A phenylalanine exposed on a β-strand marks the site considered here, on the TRAM domain of the ribosomal protein uS12 methylthiotransferase RimO from Caldicellulosiruptor saccharolyticus.

Target sequence: RKRISKKYEVVIEGRDRNNFYIARSQFEAPEVDGKIIVFSKRKLLPGEFVVVKILDAFEYDLVGEVI

Starting 81-residue minibinder: SNLREMLKEAVKEGSMREVVDLMVRIMVEELGMSEEEARRVLKENGIDADELERQSLSKAQRSLLFHRFERIVEEIEEERQ

The predicted pose of the binder on its target:
Amino acid sequence: RKRISKKYEVVIEGRDRNNFYIARSQFEAPEVDGKIIVFSKRKLLPGEFVVVKILDAFEYDLVGEVI
Amino acid sequence: SNLREMLKEAVKEGSMREVVDLMVRIMVEELGMSEEEARRVLKENGIDADELERQSLSKAQRSLLFHRFERIVEEIEEERQ
Repeated sequence: RKRISKKYEVVIEGRDRNNFYIARSQFEAPEVDGKIIVFSKRKLLPGEFVVVKILDAFEYDLVGEVI
Repeated sequence: SNLREMLKEAVKEGSMREVVDLMVRIMVEELGMSEEEARRVLKENGIDADELERQSLSKAQRSLLFHRFERIVEEIEEERQ
């Protein structure tokens, strides 16, 4: 997938559980239209903007890590 | 190594306890850590078998944990250089 290894600015919508966070892209980018699951040891707050590197892609989700 | 292939399969199809147990085995056998140290490092990085086993993690979340584990191993190997 062309989205893997690309970096996107995302907004944290909230924490799921166990260092998993839900985020979405800040811009209209069809290739990242779904939710982005983010793992972070650092606490992230809803509304925080972070840059994530996409690590993998699934039917409805992308996964990434905060840079 | 056979453990790394077993881990990849467990990430896709196995229980979270199997996944974490294999991560621990890799850290013990390939990095020379004690089991107690390996589990502590994993827990510090958000990978706790008891906690994760109680959750129904999606394929995406399991993939993310696998990538996190690879980072942990890489960091330890870099410290040894």

All structures and binding outcomes are computed estimates, presumably reasonable but never measured. Each mutant is built from, and compared with, the best design so far, called the incumbent. Edited residues always belong to the binder and lie in its helix 5 unless stated otherwise.

## Mutant 1: Q61F+L64Q+R71K

Gln61 hydrogen-bonds to target Asp16, and Arg71 pairs with target Glu65. Leu64 rests on a hydrophobic patch of target Phe20, Ile37, Val38, Phe39 and Val63. As modeled, the edits appear to leave binding about unchanged, and the starting design stays. No reliable pose emerges to explain the tie.

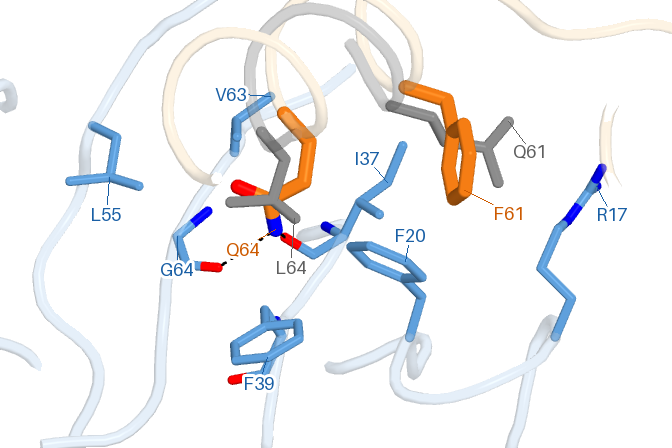
L64Q and Q61F near target Phe20, Ile37 and Phe39, with old side chains gray, new ones orange and target residues blue. Only one of the repeated predictions is pictured each time, with dashes for its possible hydrogen bonds; some don't hold up in repeat predictions, and the text doesn't count them.

## Mutant 2: E51S+S63R+R71H

Glu51, in helix 4, grazes target Asn18. Ser63 hydrogen-bonds to target Asp56 and touches Phe58, while Arg71 pairs with target Glu65. With these edits in place, predicted binding is weaker than the incumbent's. The pose is uncertain, but lost polar contacts may contribute.

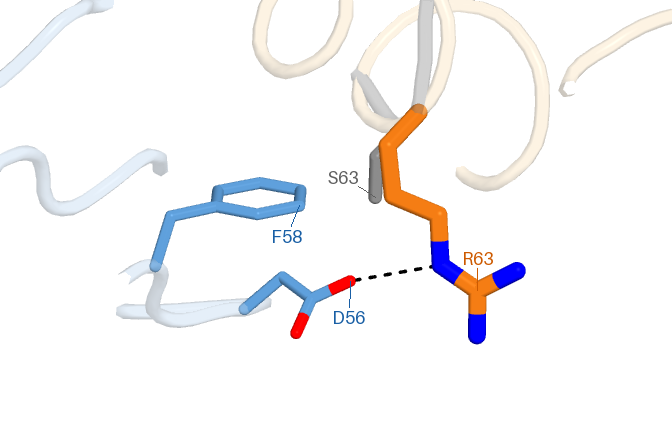
S63R beside target Asp56 and Phe58.

## Mutant 3: H67I+E75D

His67 lies against target Leu55, and Glu75 has no steady partner. The pair makes for a better predicted binder and is carried forward. Ile67 offers target Leu55 a nonpolar neighbor, and Asp75 forms a salt bridge with target Lys41, which loses its hydrogen bond to binder Asn45. Either edit could supply the gain.

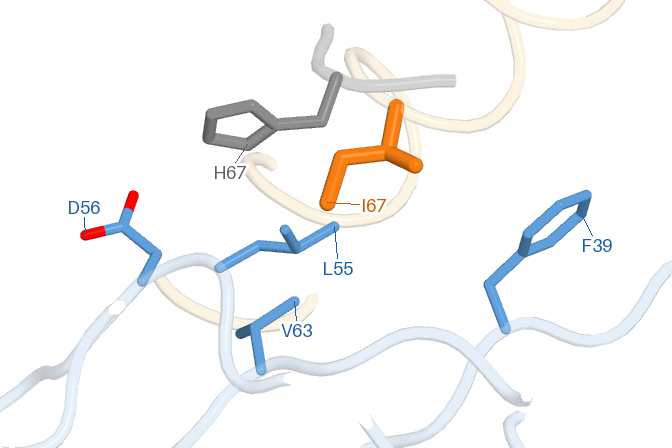
H67I near target Phe39, Leu55 and Val63.

## Mutant 4: Q61E+L65F+R68V

Gln61 hydrogen-bonds to target Asp16 and Asn18, while Leu65 and Arg68 touch target Phe20 and Phe39, respectively. In the model, the combination appears to enhance binding, and it becomes the incumbent. Phe65 contacts target Asn18 and Phe20, and Val68 spans target Phe20 and Phe39. Added packing may outweigh the repulsion between Glu61 and target Asp16.

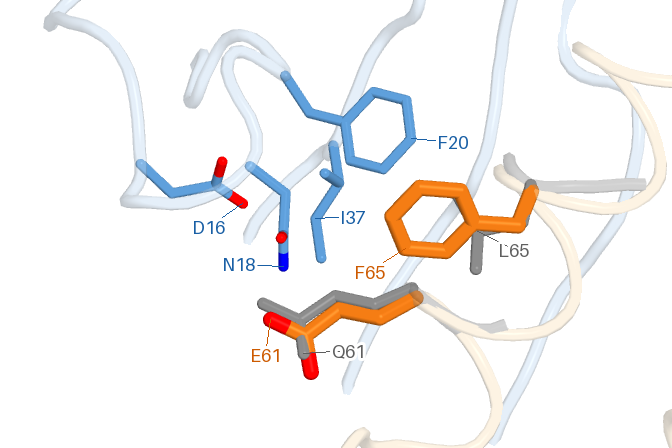
Q61E and L65F near target Asp16, Asn18 and Phe20.

## Mutant 5: L64F+V68A+D75I

Leu64 and Val68 cover the hydrophobic patch, and Asp75 pairs with target Lys41. With all three replaced, predicted binding is far weaker. No dependable pose results; crowding at 64, reduced packing at 68 and the missing charge are all plausible causes.

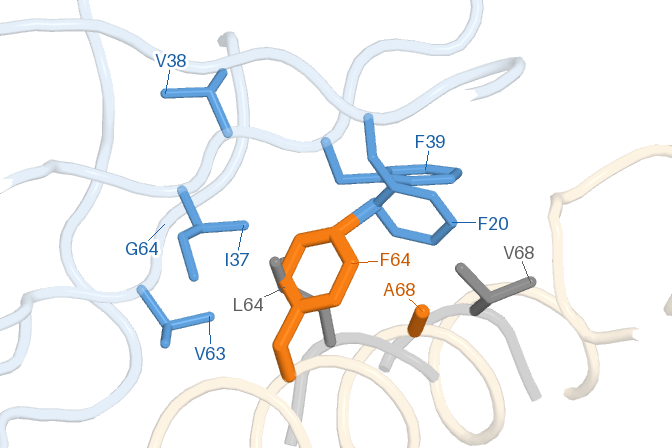
L64F and V68A near target Phe20, Ile37 and Phe39.

## Mutant 6: E61K+L64A+F65I

Glu61 sits near target Asp16, Leu64 occupies the patch, and Phe65 touches target Asn18 and Phe20. These edits make for a worse predicted binder. Lys61 gains a salt bridge to target Asp16, but Ala64 and Ile65 reach only target Phe20. Complementary charge apparently cannot repay the lost packing.

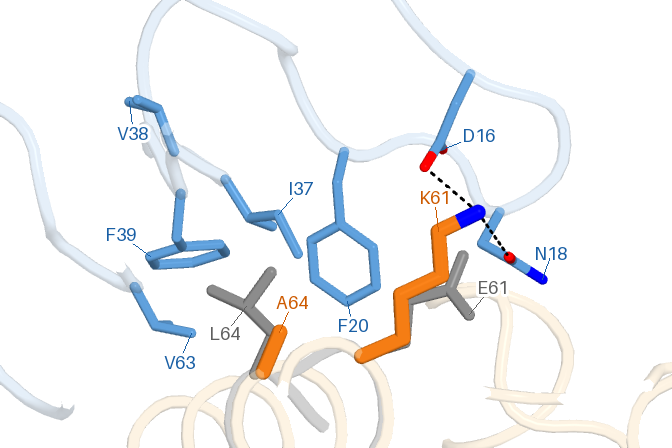
L64A and E61K near target Asp16, Phe20 and Ile37.

## Mutant 7: Q55E+L64V

Gln55, in a loop, hydrogen-bonds to target Arg17 and Asn18, while Leu64 reaches across the patch to target Val38. Modeled together, the edits appear to impair binding. Glu55 trades those hydrogen bonds for a salt bridge to target Arg17, and Val64 misses target Val38, suggesting that valine is too short.

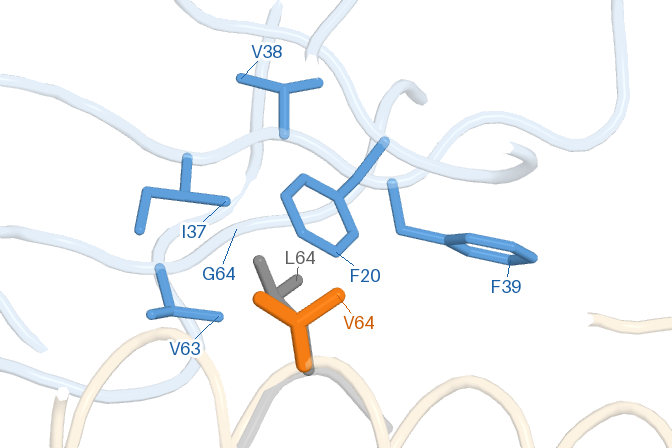
L64V near target Phe20, Ile37, Val38 and Val63.

## Mutant 8: E61L+S63D+R71A

Glu61, Ser63 and Arg71 face target Asp16, Asp56 and Glu65, respectively. With the edits in place, computed binding is far weaker than the incumbent's. The pose is unresolved, but Asp63 would confront a like charge, and Ala71 cannot form a salt bridge.

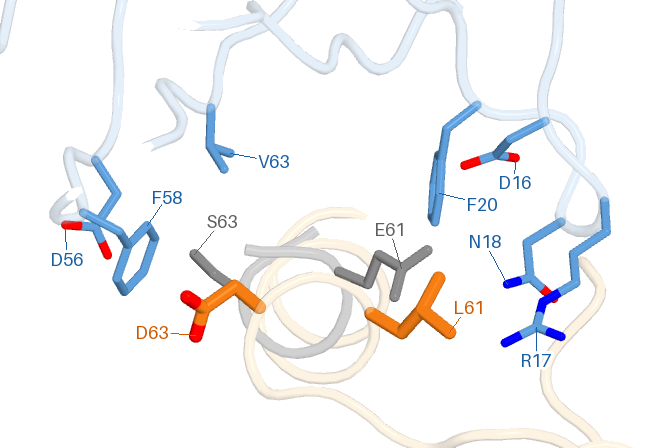
E61L and S63D, laid onto the incumbent's pose, near target Asp16, Phe20 and Asp56.

## Mutant 9: A60I+L64F

Ala60 touches target Phe58 and Asp61, and Leu64 sits on the patch. Enlarging both makes for a much worse predicted binder. Steric crowding is plausible, although there is no trustworthy pose to confirm it.

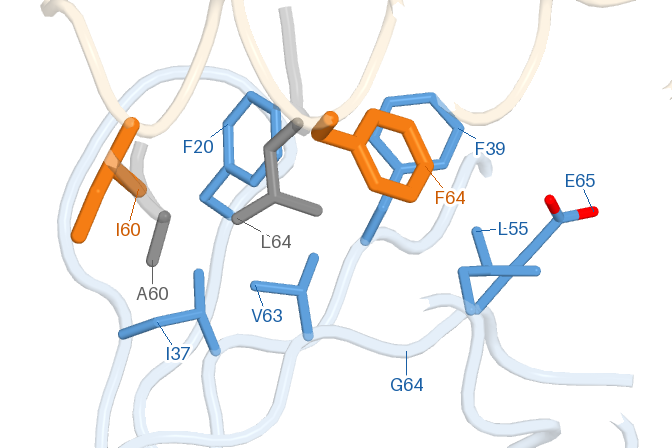
L64F and A60I with target Phe20, Ile37, Phe39 and Val63.

## Mutant 10: S56H+L57K+L64G

Loop residues Ser56 and Leu57 brush target Arg17 and Asn18, respectively, while Leu64 covers the patch. This modeled combination appears to impair binding severely. Lys57 pairs with target Asp16, but Gly64 scarcely meets the patch and the binder shifts, probably for want of the leucine side chain.

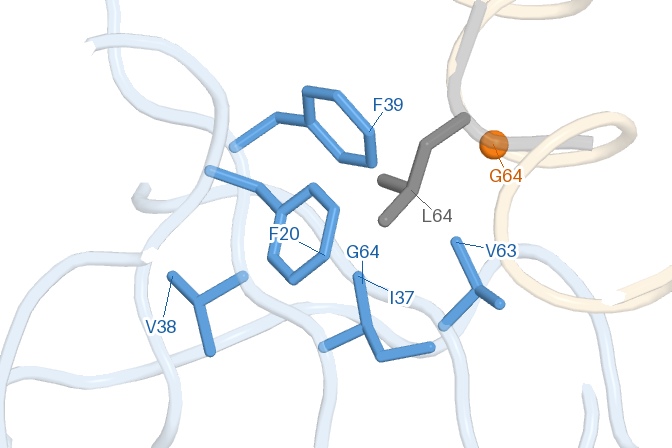
L64G near target Phe20, Phe39 and Val63.

## Mutant 11: S63D+L64V+D75E

Ser63 bonds to target Asp56, Leu64 contacts the patch, and Asp75 pairs with target Lys41. With these edits, binding is expected to be far weaker. The binder cannot be placed reliably. As in mutant 8, repulsion from target Asp56 may contribute, here alongside a shortened side chain at 64.

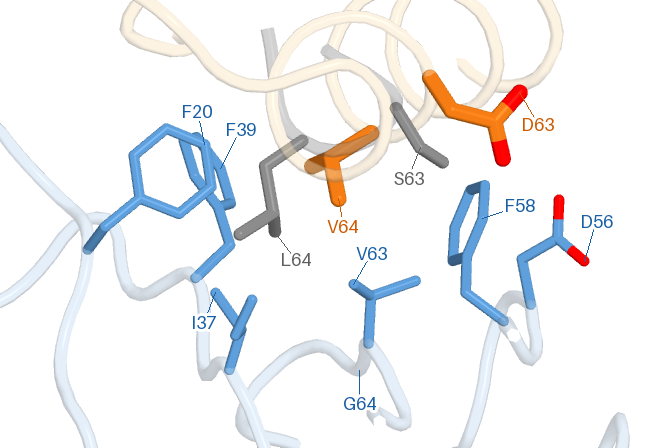
L64V and S63D near target Phe20, Ile37, Asp56 and Phe58.

## Mutant 12: S63I+L64W+F65M

These consecutive residues contact, in order, target Asp56 and Phe58, the patch, and target Asn18 and Phe20. Replacing them makes for a far worse predicted binder. Ile63 lacks serine's hydrogen bond, Trp64 reaches target Leu55 but leaves Ile37 and Val38, and Met65 finds no steady partner. The pose shifts, perhaps to accommodate the bulky tryptophan.

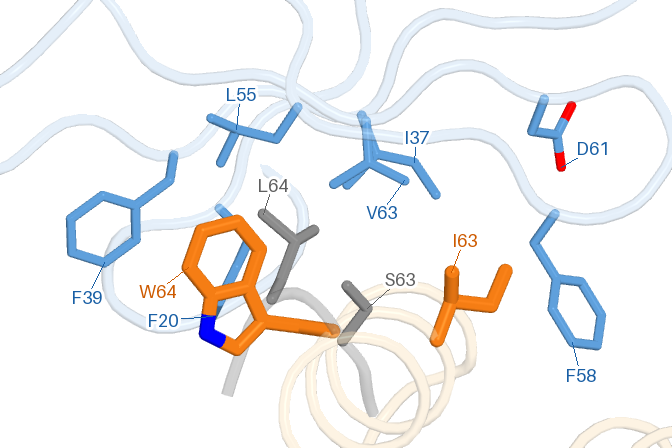
L64W and S63I near target Phe20, Ile37, Leu55 and Phe58.

## Mutant 13: S56E+F65L+I67E

Ser56, in the loop, grazes target Arg17; Phe65 touches target Asn18 and Phe20; and Ile67 meets target Leu55. As modeled, the edits appear to enhance binding, and all are carried forward. Glu56 makes a backbone hydrogen bond with target Arg17, Glu67 still touches target Leu55, and Leu65 has no steady contact. Binder Gly46 and Leu52 newly engage target Asn19 and Asn18, respectively, so a better fit along this stretch may explain the gain.

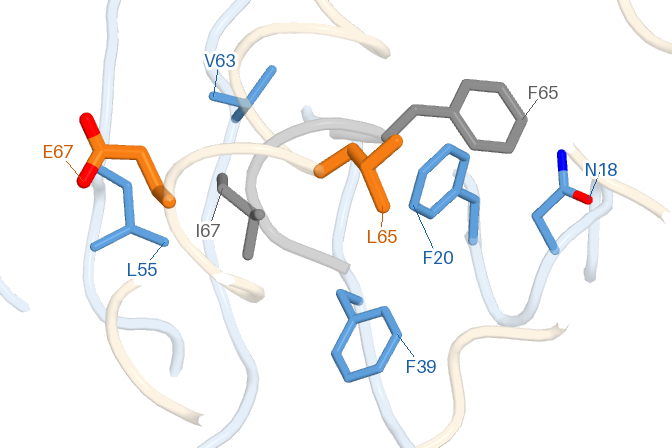
I67E and F65L near target Asn18, Phe20 and Leu55.

## Mutant 14: K59G+V68G

Lys59 lies against target Phe58, and Val68 against target Phe39. With both glycines in place, predicted binding is far weaker than the incumbent's. The pose is undetermined, but glycine offers these rings no side chain and may also destabilize the helix.

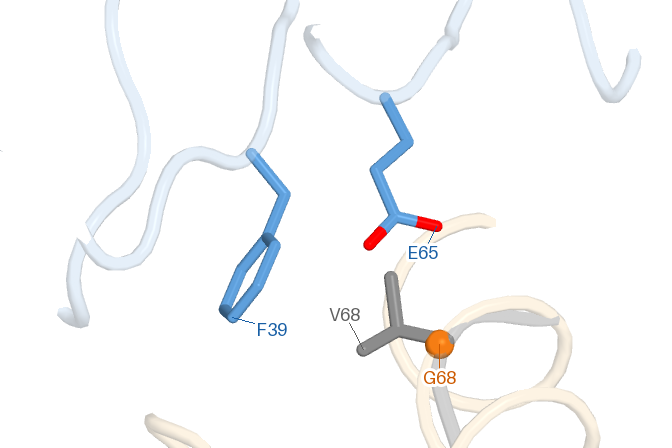
V68G, laid onto the incumbent's pose, near target Phe39 and Glu65.

## Mutant 15: E61D+S63K

Glu61, though close to target Asp16, now pairs with target Arg17. Ser63 contacts target Asp56 and Phe58. The edits make for a far worse predicted binder. Lys63 forms a salt bridge with target Asp56 but leaves Phe58, while binder Asp61 keeps the repulsion and loses its bridge. These losses may outweigh the new charge pair.

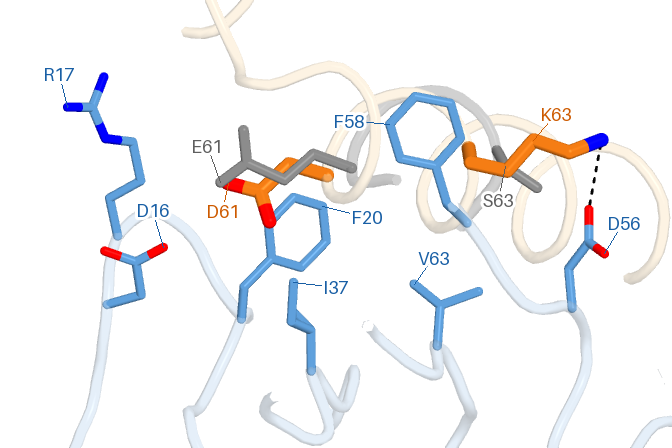
E61D and S63K near target Asp16, Arg17, Asp56 and Phe58.

## Mutant 16: K59P+S63F+L65A

Lys59 touches target Phe58, Ser63 bonds to target Asp56, and Leu65 lacks a steady partner. In the model, the edits appear to impair binding. Pro59 retains its contact, and Phe63 lies against target Asp56, Phe58 and Val63, while Ala65 skims target Phe20. Losing the hydrogen bonds of binder Ser63 and Gly46 may explain the decline.

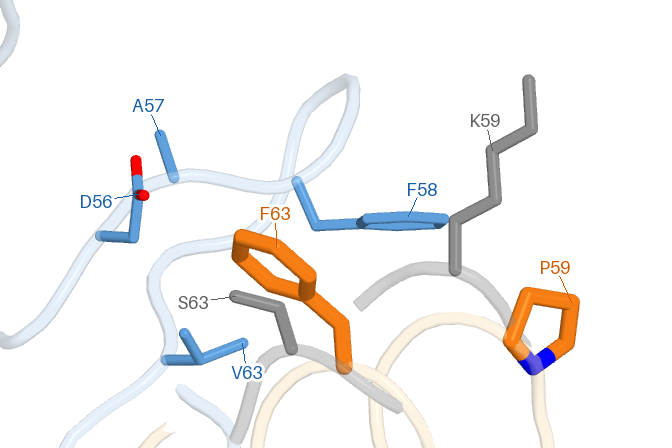
S63F and K59P near target Asp56, Phe58 and Val63.

## The best design and what the predictions favor

Mutant 13 ranks highest, with a confidently modeled interface and far better predicted binding than the start. Its net edits are S56E+Q61E+H67E+R68V+E75D, position 65 having returned to leucine.

Final sequence: SNLREMLKEAVKEGSMREVVDLMVRIMVEELGMSEEEARRVLKENGIDADELERQELSKAERSLLFEVFERIVEDIEEERQ

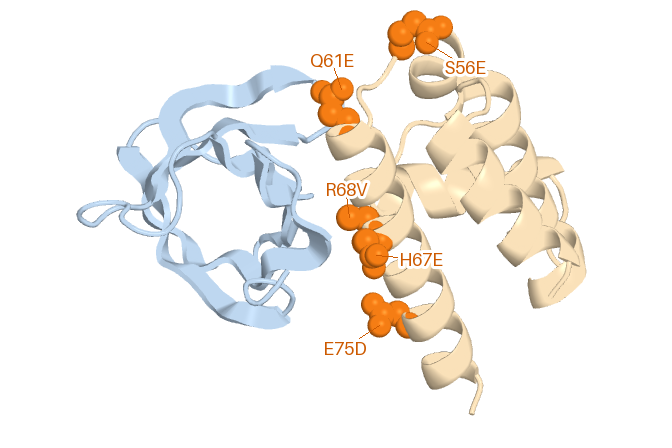
The final complex, with the target pale blue, the binder pale orange and side chains that differ from the start as orange spheres.

Because no edit is tested alone, individual preferences are inferences. The predictions favor a helix that sets leucine at 64 on the hydrophobic patch around target Phe20, Ile37 and Phe39. Mutants with smaller or aromatic residues there all fare worse, and the glutamine mutant only ties with the start. At 63 they favor serine, which is small and bonds to target Asp56 while touching Phe58.

Around this center, the favored binder packs Lys59 and Ala60 against target Phe58, sets Val68 on target Phe39, and pairs Arg71 and Glu61 with target Glu65 and Arg17, respectively. Its loops hydrogen-bond to target Arg17, Asn18 and Asn19. Binder positions 65 and 67 appear more permissive. The predictions argue against shrinking or enlarging Leu64, placing charge or bulk at 63, introducing glycine on the helix's contact face, and gaining a salt bridge at the expense of hydrophobic packing.